The target was an AAA domain-containing protein from Actinomycetes, possibly a single domain of it: MARRVAMVNNKGGVGKSGTTVRLAEGLAKAGKRVFVVDMDPQGNSSQMFGWHYDPAKKQPTISQAIKANTDSDALGSAREVFQPIAWTCDYAERISIAPARLPLENRMSEAGIAGAWRRLEKALDGVDDAVDYTLIDCPPSLFHLTQLGLAAAHDAVIVTEADFYSIEGAKRVRDFIEHKAPKDLANPGLSIRGVIINRYKDTVRQNEQRDSIRRIFGPLVWDPTVKFIEQLATSNNNGISLDESKGDRLPEIRATYELLTQTFLKEIPHP

The starting binder was a nanobody: QVQLVESGGGLVQPGRSLRLSCAASGYSRPIVLMAWYRQAPGKQRELVASILDSGRTYYADSVKGRFTISRDNGKNTVYLQMNSLKPEDTAVYYCNVPLTNYWGQGTQVTVSS

Residues are numbered sequentially along each chain, not by an antibody scheme. The site combined helical target residues, including R174, E178, H179 and E267, with loops spanning P188 to R193 and G218 to D223. The nanobody met it with all three of its binding loops, CDR1, CDR2 and CDR3. All structures and changes in binding described here were computed, not measured.

The first step made two swaps in CDR2, D53Q and Y58T. D53 had formed a salt bridge with the target's R193, and Y58 had rested against its G218 and P219. The variant was predicted to bind far more weakly than the start, and could not be placed reliably on the target. Losing either the negative charge or the aromatic surface could have been responsible.

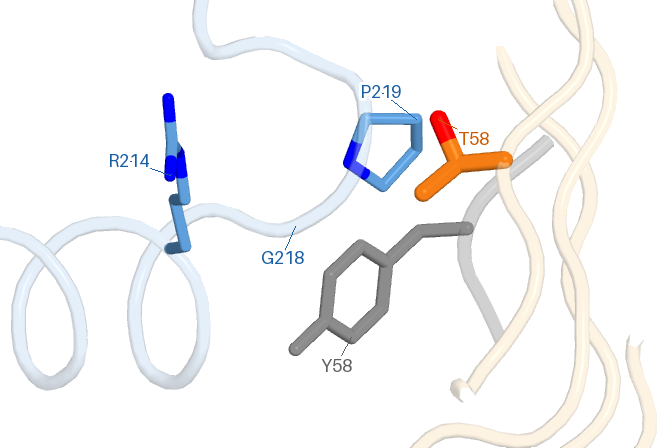
Y58T near the target's R214, G218 and P219, with the old side chain gray, the new one orange and target residues blue. Throughout, dashed lines are the polar contacts of just the one model drawn; the text goes by what most predictions agree on, which may be fewer bonds.

L52I, D53N and S54T followed, also in CDR2. L52 had lain against the target's P219 and L220, D53 had paired with its R193, and S54 had hydrogen-bonded to its E267. Conservative as they looked, the swaps came out far behind in the prediction, leaving no dependable bound structure. Asparagine lacks aspartate's charge, and the other two residues branch close to the backbone, which may have crowded the loop.

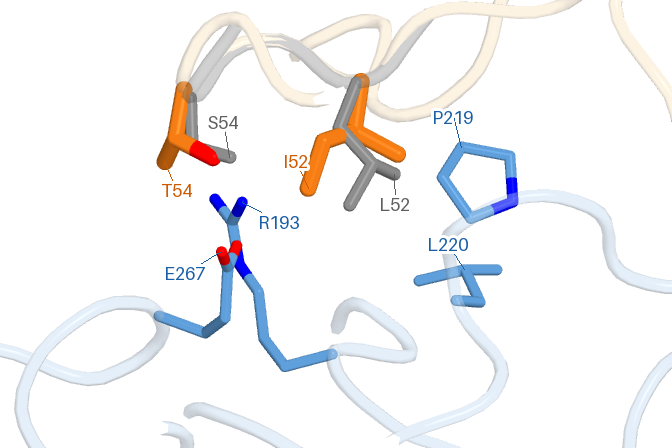
L52I and S54T overlaid on the earlier pose, beside the target's R193, P219, L220 and E267.

The next step combined V32N in CDR1 with D53L and S54G. V32 had only grazed the target's S191 to R193 and L220, while D53 and S54 had held its R193 and E267. This set was expected to reduce affinity sharply, and its placement was uncertain. Every variant lacking D53 had now fared badly, suggesting that the salt bridge mattered, although it was never removed alone.

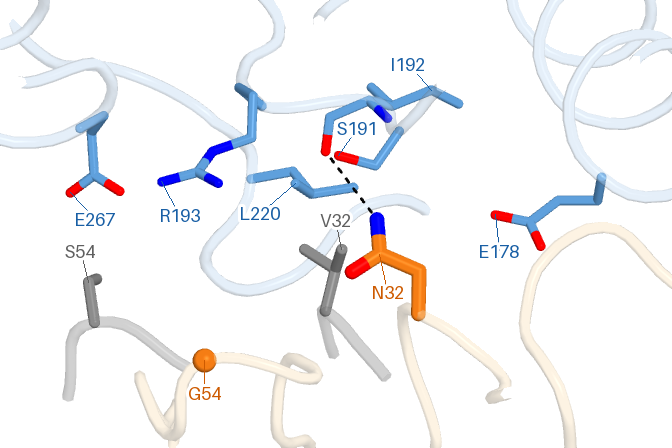
V32N and S54G with the target's S191, I192, R193, L220 and E267.

S50T and Y58F altered two CDR2 residues facing the target's G218 and P219, which S50 had touched lightly and Y58 more fully. Much weaker binding was predicted, with no trustworthy arrangement of the complex. The contacts did not explain so large an effect from adding a methyl group and removing a hydroxyl.

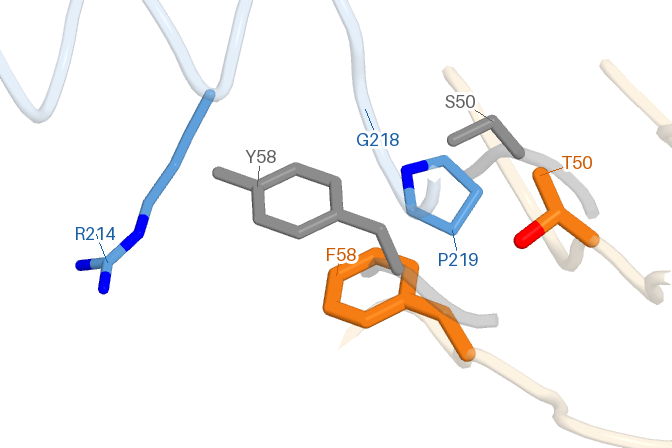
Y58F and S50T near the target's R214, G218 and P219.

In CDR1, Y27D was paired with R29Y. Y27 had made no lasting contact, whereas R29 had formed a salt bridge with the target's E178, hydrogen-bonded to the backbone of its E178, P188 and L190, and leaned on its P182. The pair fell far behind in the prediction and found no convincing position. Losing R29 was the likelier cause, since tyrosine cannot reproduce arginine's charge or its fan of hydrogen-bond donors.

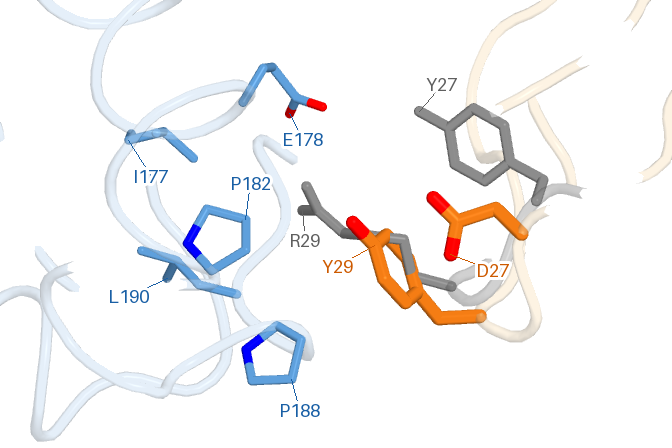
R29Y and Y27D overlaid on the earlier pose, with the target's I177, E178, P182, P188 and L190.

T100G and N101D were made in CDR3, where T100 had brushed the target's E178 and H179 and N101 had lacked a steady partner. The variant was predicted to bind more tightly and replaced the start as the running best. The backbone of G100 hydrogen-bonded to the target's H179, D101 made no stable contact, and the binder's R56 stopped resting against the target's E267. Glycine's flexibility may have let the loop approach the helix, though neither swap was isolated.

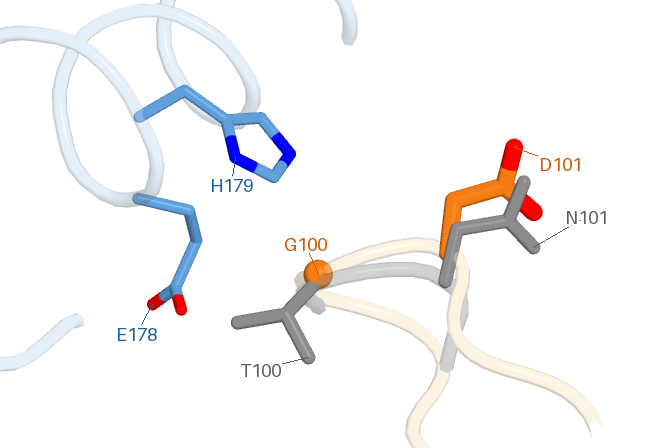
T100G and N101D beside the target's E178 and H179.

The next step introduced V32P, P98N and L99F. V32 had skimmed the target's S191 to R193 and L220, and CDR3's P98 its R174 and I216, while neighbouring L99 had nestled among its R174, E178, I192, F217 and L220. Predicted affinity was essentially unchanged, and the swaps were not kept. P32 settled against the target's S191, N98 grazed its E178, and F99 retained its R174 and L220 while adding a backbone hydrogen bond to its H179. The binder's S50 and R56 gained contacts, but R29 lost its salt bridge and part of its backbone bonding, so gains and losses may have cancelled.

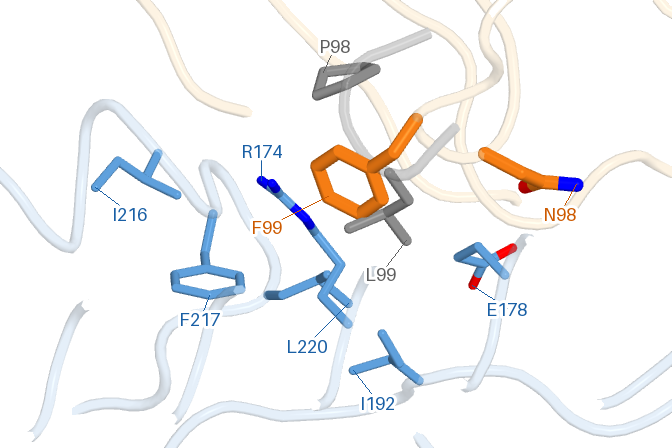
L99F and P98N among the target's R174, E178, I192, I216, F217 and L220.

L99F was then combined with V32F, replacing the same well-packed leucine and lightly engaged valine, both near the target's I192 and L220. This pairing was expected to reduce affinity greatly, and no reliable complex emerged. As F99 had been tolerated alongside other swaps, the ring at position 32, or two rings so close together, probably overfilled the space.

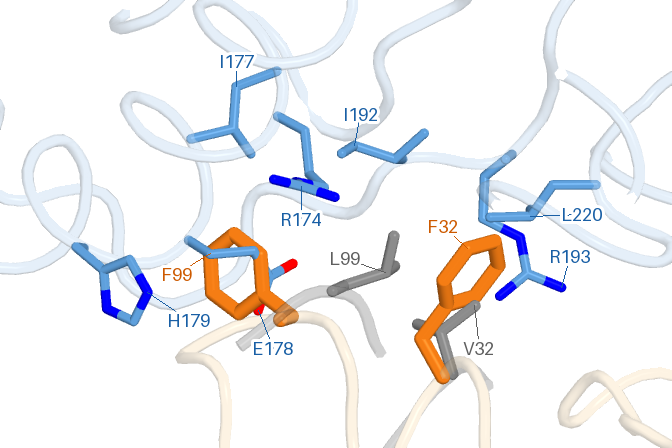
L99F and V32F overlaid on the earlier pose, with the target's R174, E178, I192, R193 and L220.

P98N was next made alone, removing the proline that had lightly touched the target's R174 and I216. It came out far ahead in the prediction and was carried forward. N98 itself only brushed the target's E178. However, the binder's R29 gained a hydrogen bond to the backbone of the target's I177 and closer contact with its E178 and P182, while L99 lost some packing. Freeing the backbone from proline may have let the loops reseat, a benefit apparently masked earlier by V32P and L99F.

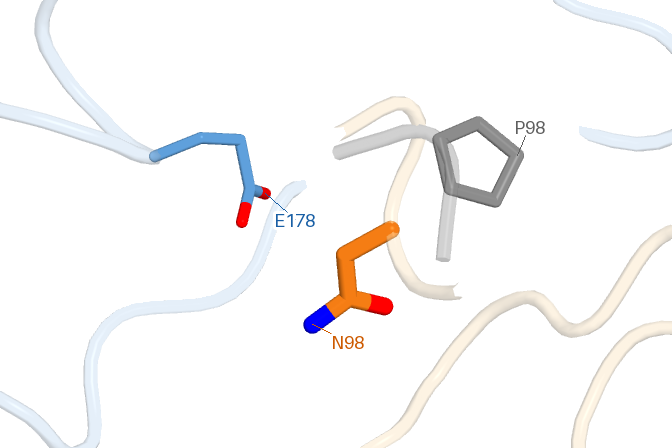
P98N beside the target's E178, with the old binder overlaid on the new pose.

I51L and L52K changed adjacent CDR2 residues, the first only just reaching the target's P219 and the second lying against its P219 and L220. The variant was predicted to bind more weakly and was dropped. L51 remained peripheral. K52 kept the packing, formed a salt bridge with the target's E267 and hydrogen-bonded to the backbone of its R193, and CDR3 gained contacts too. Yet the lysine sat near the positive charge of that arginine, and repulsion or the cost of burying a charge may have outweighed these additions.

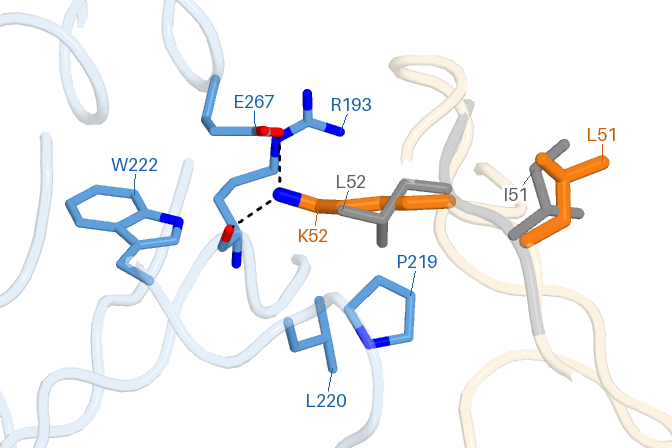
L52K and I51L with the target's R193, P219, L220, W222 and E267.

Y58W, G100N and D101H came next. In the running best, Y58 had contacted the target's R214, G218 and P219, G100 no longer had a steady partner, and D101 had come to rest against the target's H179. Together the swaps were expected to enhance affinity, and all were adopted. W58 extended its reach to the target's R215, N100 leaned on its E178, and H101 both touched its H179 and bonded to it through the backbone. The broader tryptophan ring plausibly covered more surface, but the credit could not be divided.

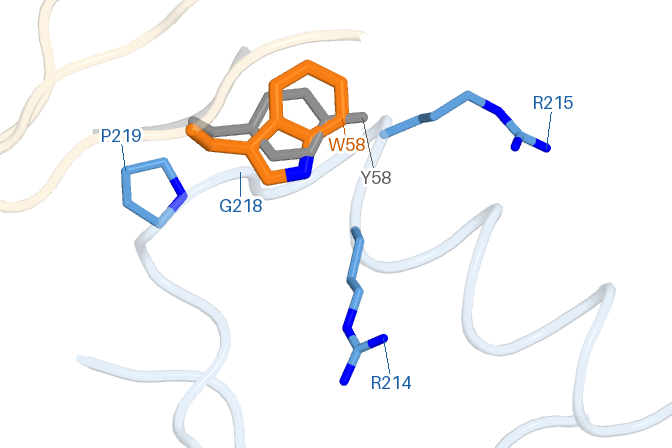
Y58W against the target's R214, R215, G218 and P219.

S50E and R56K were then made in CDR2. S50 had sat against the target's P219, while R56 had hydrogen-bonded to the backbone of its P219 and V221 and formed a salt bridge with its E267. The prediction put this variant far behind, without a credible binding mode. Glutamate may have been too large and charged to lie against proline, and lysine, though still positive, is less able to bridge backbone oxygens.

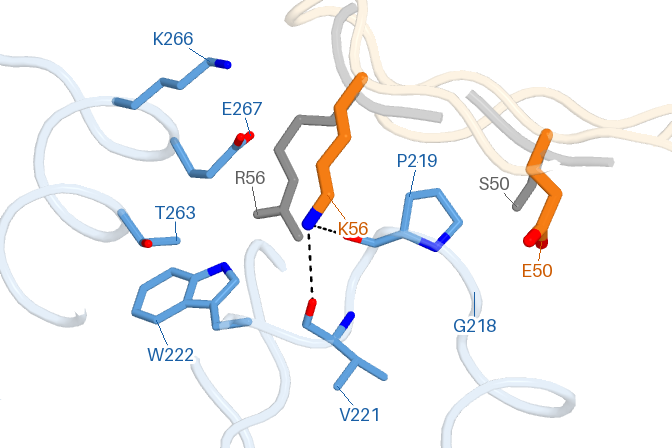
R56K and S50E near the target's G218, P219, V221 and E267.

L33A in CDR1 was combined with N100G, a return to glycine. L33 had pressed against the target's P219 and L220, and N100 against its E178. Tighter binding was predicted, making this the running best. A33 had no persistent contact, and G100 grazed the target's H179. The binder's N98 now hydrogen-bonded to the target's E178, L99 shifted its packing from the target's R174 to L220, and R56 exchanged the target's E267 for D223. The framework's L47 lost touch with the target's R215. Smaller side chains may have allowed the remaining contacts to settle more favorably.

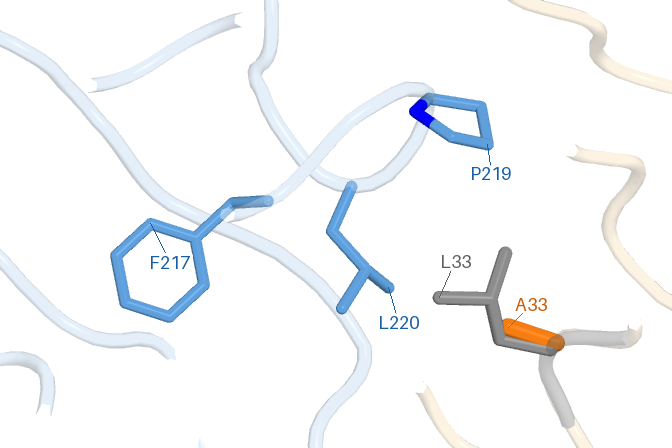
L33A near the target's F217, P219 and L220.

P30M replaced a CDR1 proline that had rested on the target's G189. The swap was expected to reduce affinity and was not retained. M30 lost that contact and merely skimmed the target's S191 and R193. The proline probably offered both a close fit and a rigid backbone beside the binder's R29.

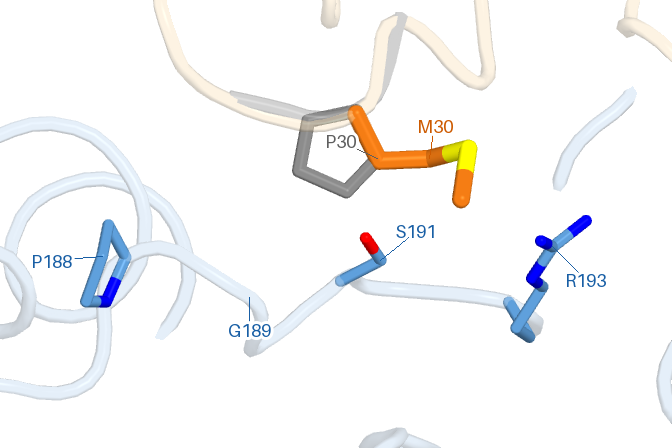
P30M with the target's P188, G189, S191 and R193.

S50L and G100H enlarged two small residues, which had lain against the target's P219 and lightly touched its H179, respectively. The variant was predicted to bind far more weakly, and its position was unresolved. Crowding at either site was plausible, although all three replacements of S50 had coincided with large losses, each in the company of another swap.

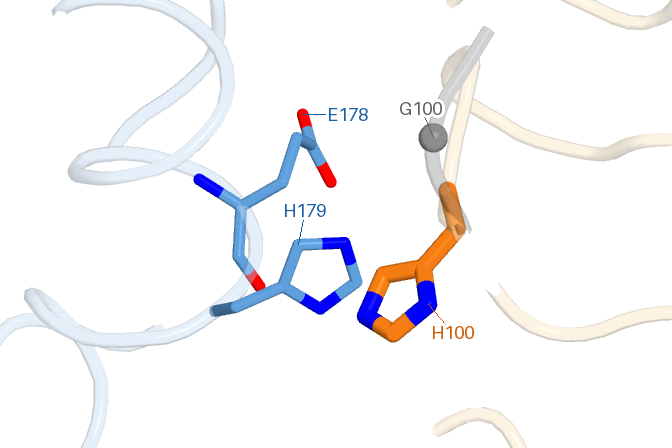
G100H overlaid on the earlier pose, beside the target's E178 and H179.

The best design overall was therefore the one reached with L33A and N100G. It differed from the start by L33A, Y58W, P98N, T100G and N101H, and came out far ahead of it in the prediction, with a confidently modelled interface: QVQLVESGGGLVQPGRSLRLSCAASGYSRPIVAMAWYRQAPGKQRELVASILDSGRTWYADSVKGRFTISRDNGKNTVYLQMNSLKPEDTAVYYCNVNLGHYWGQGTQVTVSS

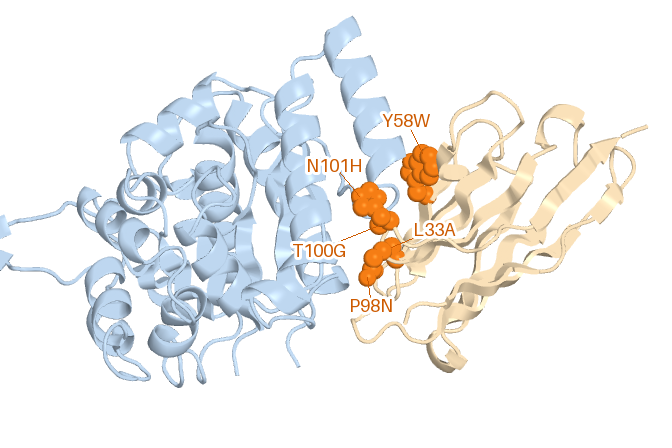
The final complex, with the target pale blue, the binder pale orange and side chains differing from the start as orange spheres.

Against this target, the predictions favored arginines at binder positions 29 and 56 to reach exposed backbone and acidic groups: R29 at the target's I177, E178, P188 and L190, and R56 at its P219, V221 and D223. They favored an acid at 53 opposite the target's R193, a serine at 54 for its E267, and a proline at 30 against its G189. The target's stretch from R214 to L220 suited leucines at 52 and 99 and a broad aromatic ring at 58, with small residues at 33 and 50. Facing the target's D175, E178 and H179, the preferred CDR3 had glycine at 100, histidine at 101 and, on the clearest evidence, asparagine in place of proline at 98. Most other preferences rested on combined swaps. With that caveat, the predictions argued against neutralizing D53, replacing either arginine, placing a positive charge at 52, or adding bulk at 32 and 50.